# Designing a minibinder against a bacterial DUF4440 domain-containing protein

Target sequence: MHSDTVKQQLIQLEQLLVQPATRLSAELLNRYLADDFYEIGASGRCFGKADVLERQPTEAPPVITQQDFECRVLADGLAQLTYRATIQRADDNSPSYSVRSSLYRFDGEKWQMVFHQGTACNPF

Starting binder: GSPSPADRELYAFIKLEIRDVMRDARSGKISREEARRLLEILVRHYEENAEEPFPEDLRREIEEFLAE

All structures and binding outcomes described here are computed, and none is measured.

## 1. Position 21

What happens with V to W at position 21, in the binder's first helix?

Prediction: The mutant is strongly disfavored by the calculation. Valine rests against target R31, whereas tryptophan leaves the binder without a reliable placement, perhaps because its rings need too much room. The starting design remains the running best.

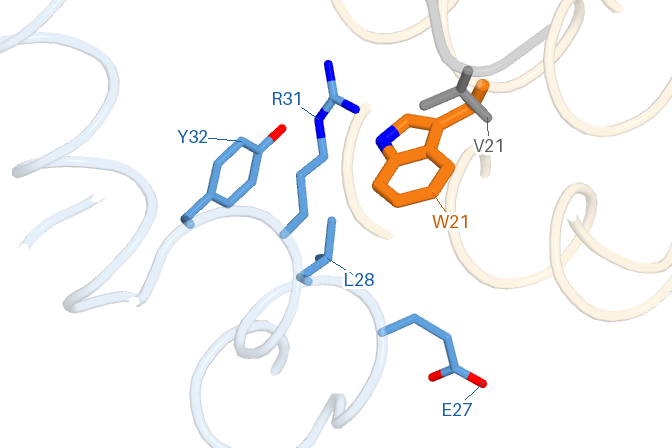
V (gray) to W (orange) at binder position 21, with target E27, L28, R31 and Y32 in blue. In every panel, a dashed line is a polar contact in that particular model; a bond that most other predictions lack is treated as absent in the text.

## 2. Positions 34 and 48

What about E to M at position 34 and E to D at position 48, both in the second helix?

Prediction: The calculation is about neutral, and neither substitution is kept. Methionine touches target E27 as glutamate does, while the shorter aspartate gives up only a glancing contact with target Q19.

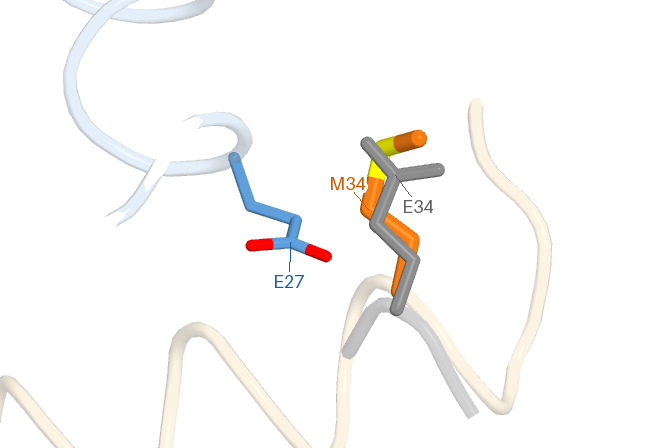
E to M at binder position 34, beside target E27.

## 3. Position 10

How does L to F at position 10, in the first helix, fare?

Prediction: It is heavily disfavored, so leucine stays. Leucine contacts target Q12, and the ring also reaches Q15 and L16. Elsewhere, binder L42 gains target L28, but binder E9, L38 and H45 lose target Q8, R31 and L16, respectively. The extra local packing may disturb the wider fit.

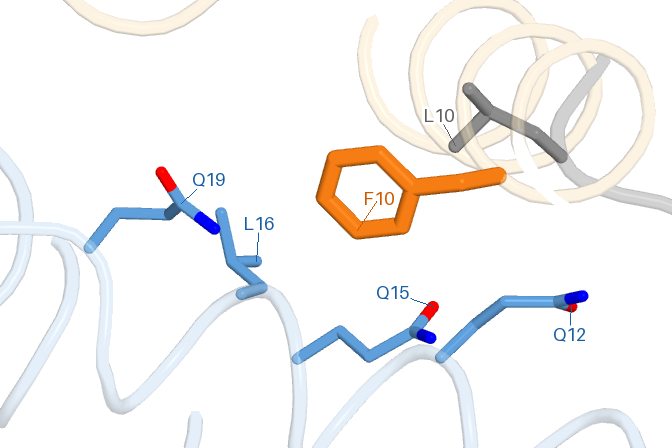
L to F at binder position 10, with target Q12, Q15, L16 and Q19.

## 4. Position 44

Does R to E at position 44, a charge reversal in the second helix, matter?

Prediction: The result is essentially unchanged, and arginine is retained. Either side chain only grazes target A21, which suggests that charge counts for little here.

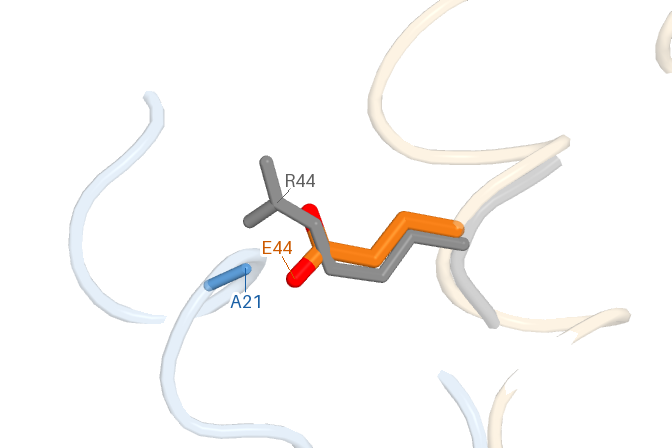
R to E at binder position 44, near target A21.

## 5. Positions 24 and 45

What follows from D to Y at position 24 and H to N at position 45, one in each helix?

Prediction: The calculation strongly disfavors the pair, and both are dropped. In the running best, D24 forms a salt bridge with target R31, and H45 lies against target L16 and Q19. The mutant has no dependable binding arrangement. Either the lost charge or the lost histidine ring could be responsible.

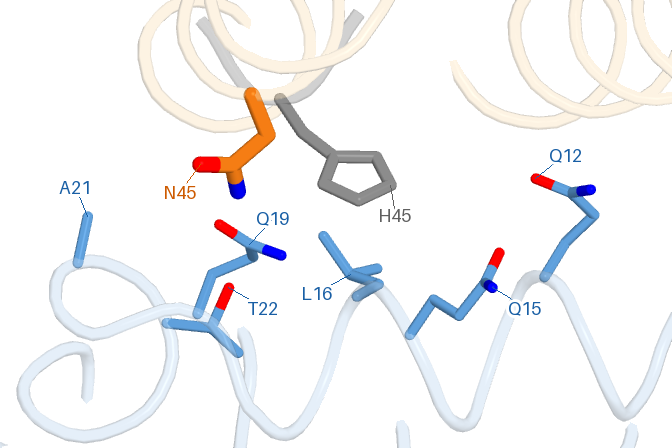
H to N at binder position 45, overlaid on the earlier design's pose, with target Q12, Q15, L16, Q19, A21 and T22.

## 6. Position 38

What does L to E at position 38, in the second helix, do?

Prediction: This substitution is sharply disfavored and discarded. Leucine nestles among target E27, L28 and R31, but with glutamate the binder's placement becomes uncertain. A negative charge probably sits poorly beside acidic E27 and nonpolar L28, even with R31 nearby.

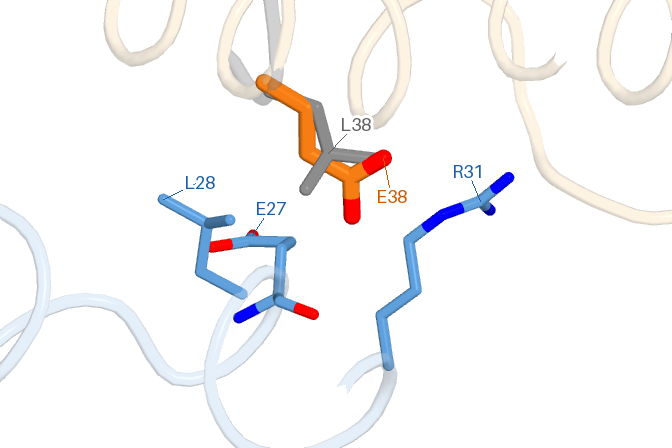
L to E at binder position 38, overlaid on the earlier design's pose, with target E27, L28 and R31.

## 7. Positions 17 and 45

How do E to Q at position 17, in the first helix, and H to F at position 45 fare together?

Prediction: The calculation favors this mutant, which becomes the running best. Glutamine preserves glutamate's hydrogen bond and packing with target Y32, without the charge. Phenylalanine keeps histidine's contacts with target L16 and Q19 and adds Q15. A nonpolar ring plausibly suits that leucine, though neither substitution can be credited alone.

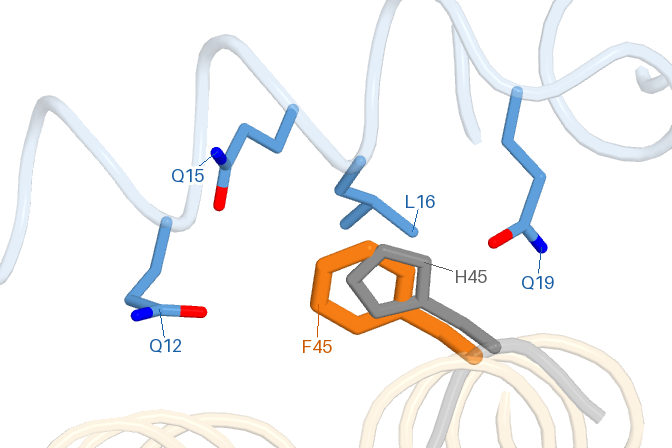
H to F at binder position 45, with target Q12, Q15, L16 and Q19.

## 8. Positions 38 and 41

What about L to Y at position 38 with I to W at position 41, a helical turn apart?

Prediction: The combination is disfavored by a wide margin and set aside. Binder L38 and I41 both press against target L28, and their replacements yield no trustworthy complex. Two large aromatic groups may overcrowd this patch.

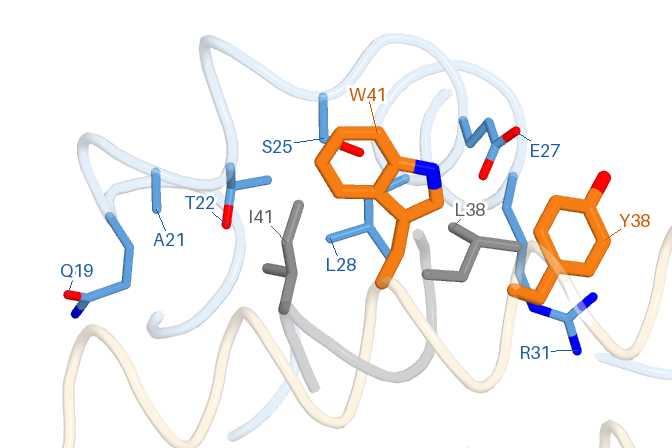
L to Y at binder position 38 and I to W at 41, with target Q19, A21, T22, S25, E27, L28 and R31.

## 9. Position 24

What is the effect of D to I at position 24?

Prediction: Isoleucine is strongly disfavored, so aspartate stays. Aspartate pairs with target R31 but also lies near the like charge of target E109. Without it, the binder cannot be placed reliably, suggesting that the salt bridge outweighs any repulsion.

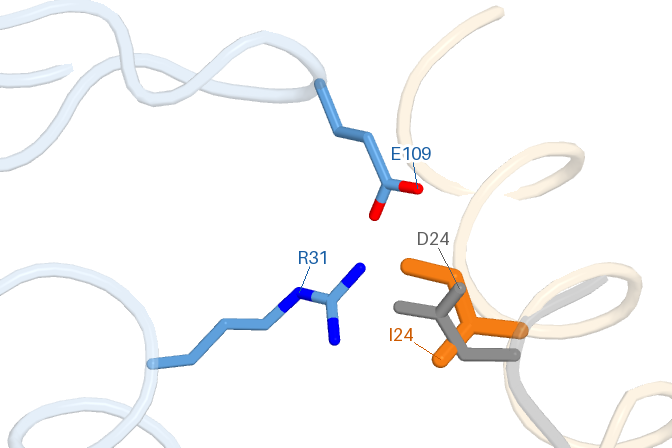
D to I at binder position 24, overlaid on the earlier design's pose, with target R31 and E109.

## 10. Position 13

How does the design respond to F to L at position 13, in the first helix?

Prediction: The calculation heavily disfavors leucine, and phenylalanine remains. Its ring spans target Q9, Q12, L13 and L16, while the mutant finds no convincing orientation. Leucine is also hydrophobic, but may be too small or differently shaped to cover this helical surface.

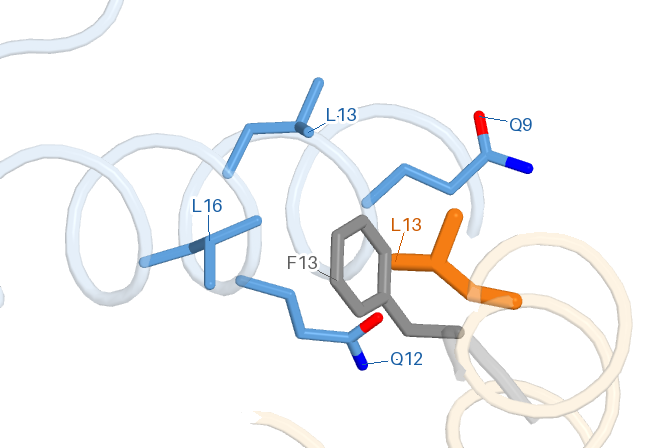
F to L at binder position 13, with target Q9, Q12, L13 and L16.

## 11. Positions 21 and 41

What comes of V to D at position 21 with I to T at position 41?

Prediction: The pair is strongly disfavored and is not kept. Aspartate replaces valine's packing against target R31 with a salt bridge, and threonine still touches target L28. Binder L10, K29 and L42 gain packing with target Q15, E109 and L28, respectively, while binder E9, F13 and E34 lose target Q8, L16 and E27. The new salt bridge may not compensate for making two nonpolar positions polar.

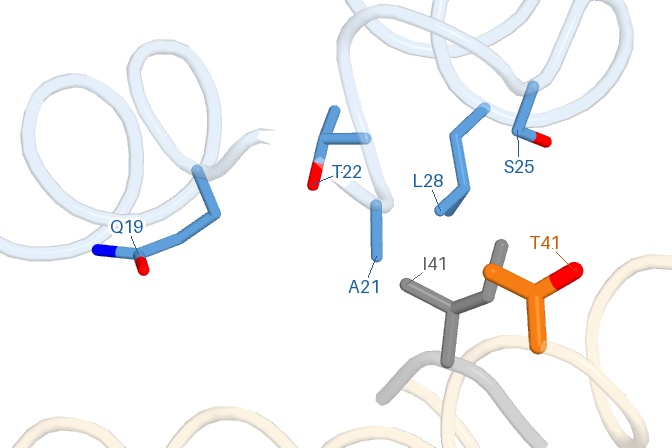
I to T at binder position 41, with target Q19, A21, T22, S25 and L28.

## 12. Positions 9 and 29

What happens with E to S at position 9, in the first helix, and K to E at position 29, in the loop?

Prediction: The calculation has no clear preference, so the running best stands. Serine maintains the contact with target Q8, while the loop loses its salt bridge to target E109. Binder I30 gains contact with target E27, binder R37 loses its bridge to that residue, and binder V21 parts from target R31. Neither bridge appears essential in this mutant.

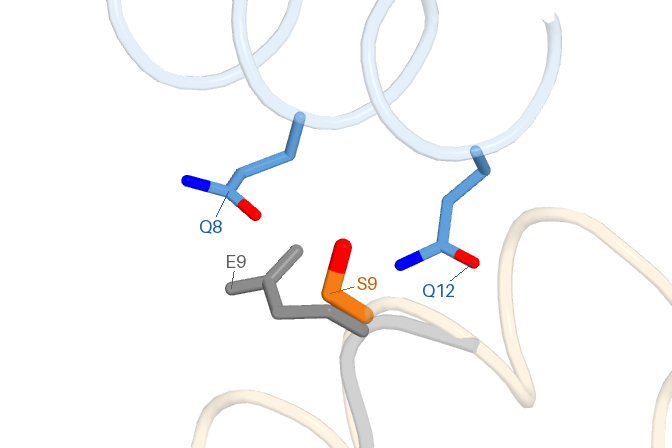
E to S at binder position 9, with target Q8 and Q12.

## 13. Positions 16 and 38

How does L to S at position 16, in the binder's first helix, combine with L to Y at position 38?

Prediction: Together they are sharply disfavored, and both leucines stay. Binder L16 only brushes target Q9, whereas L38 contacts target E27, L28 and R31. The mutant's placement is unreliable. Tyrosine is a suspect, as in mutant 8, but neither mutant isolates it.

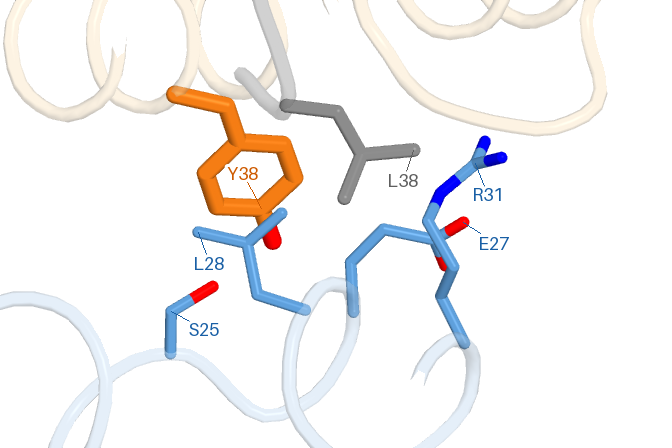
L to Y at binder position 38, with target S25, E27, L28 and R31.

## 14. Position 9

What does E to P at position 9 do?

Prediction: Proline is favored by the calculation and joins the running best. It touches target Q8 just as glutamate does, so the contacts do not explain the gain. Proline often disrupts helices, but is generally easier to accommodate near their beginnings.

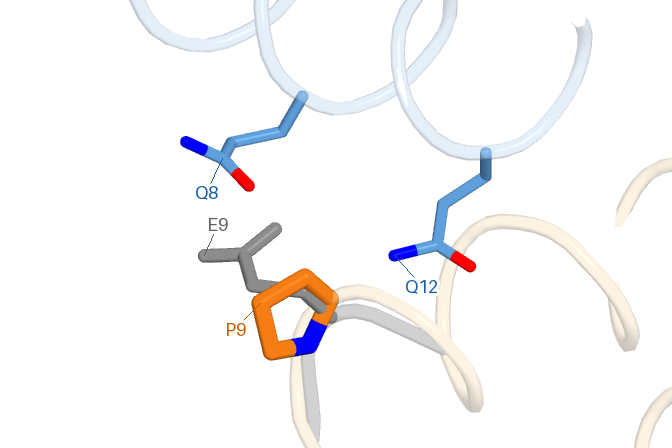
E to P at binder position 9, with target Q8 and Q12.

## 15. Positions 20 and 38

What about D to L at position 20, in the first helix, with L to M at position 38?

Prediction: The pair is favored, and both are carried forward. Position 20 still only skims target R31 and E109, and now K110 too. Methionine keeps target E27 and L28 but loses R31. Binder R23 gains a salt bridge to target E109, and binder I41 reaches target A21. Removing a negative charge near E109 may help, as may methionine's flexibility, but their effects cannot be separated.

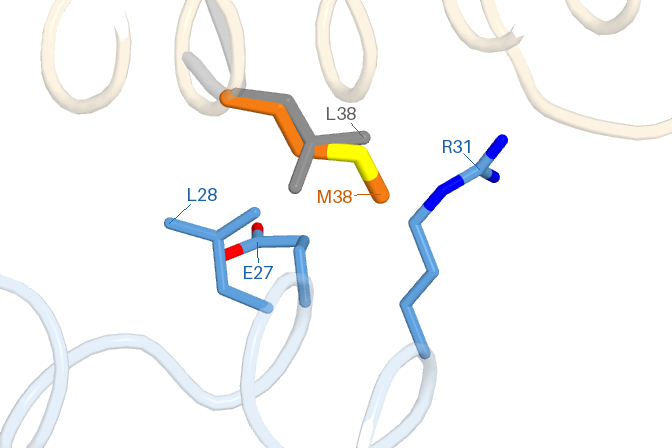
L to M at binder position 38, with target E27, L28 and R31.

## 16. Position 21

How does V to Y at position 21 fare?

Prediction: The calculation strongly disfavors tyrosine, so valine stays. Tyrosine retains the packing against target R31 and adds hydrogen bonds to R31 and Y32, while binder K29 loses its bridge to target E109. Mutant 12 tolerates losing that bridge, so bulk may be the likelier problem, as with tryptophan.

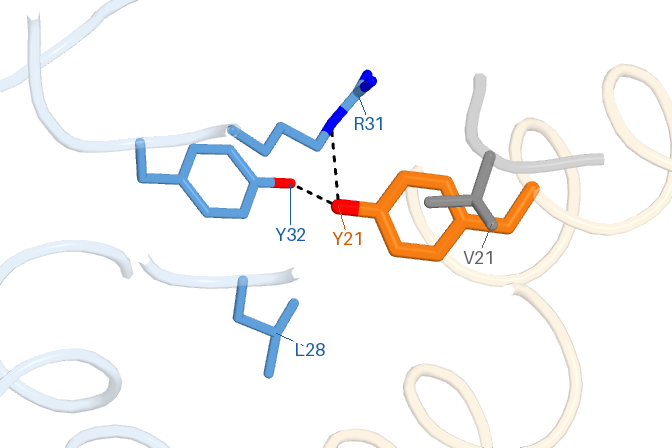
V to Y at binder position 21, with target L28, R31 and Y32.

## 17. Positions 38 and 42

What follows from M to F at position 38 and L to W at position 42, both in the second helix?

Prediction: This mutant is heavily disfavored and discarded. In the running best, M38 meets target E27 and L28, and L42 meets target L16. With both rings present, no credible complex emerges, possibly because one or both crowd the interface.

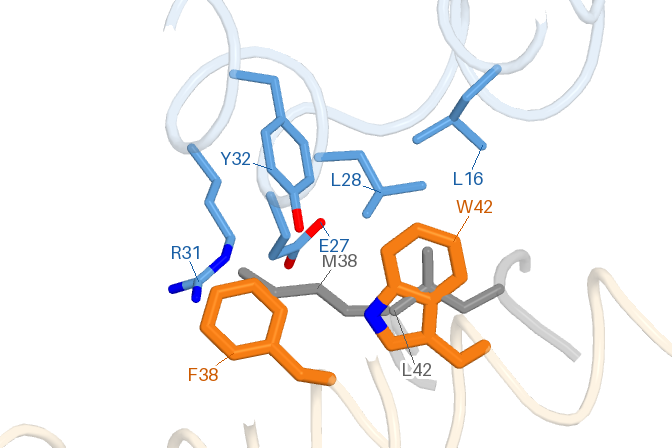
M to F at binder position 38 and L to W at 42, with target L16, E27, L28, R31 and Y32.

## What this target wants from a binder

The best design overall carries P9, Q17, L20, M38 and F45, and the calculation strongly favors it over the start, with a confidently modelled interface.

Final binder: GSPSPADRPLYAFIKLQIRLVMRDARSGKISREEARRMLEILVRFYEENAEEPFPEDLRREIEEFLAE

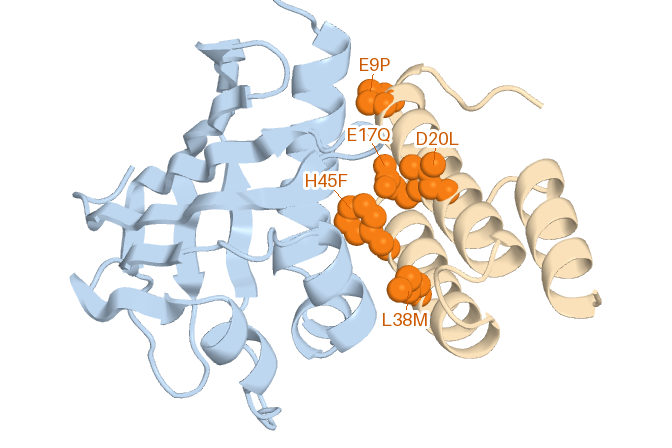
The final complex, with the target pale blue, the binder pale orange and side chains that differ from the start as orange spheres.

The predictions favor aromatic rings at binder positions 13 and 45, covering the target surface around L16, with leucines alongside at 10 and 42. Around target L28 and R31, they favor nonpolar side chains without rings: valine at binder position 21, leucine or methionine at 38, and isoleucine at 41. The preferred polar partners are binder Q17 for target Y32 and binder D24 for target R31. Proline is favored at 9 on its own, whereas Q17, L20, M38 and F45 are supported only as members of pairs. Binder positions 29, 34, 44 and 48 appear more tolerant.

The predictions argue against large rings at binder positions 10 and 21, leucine at 13, glutamate at 38 and removing the aspartate at 24. From paired substitutions only, they also discourage aromatics at 38, 41 and 42 and polar replacements at 21 and 41. Overall, they favor side chains that fit the existing packing over those that merely add a contact, hydrogen bond or salt bridge.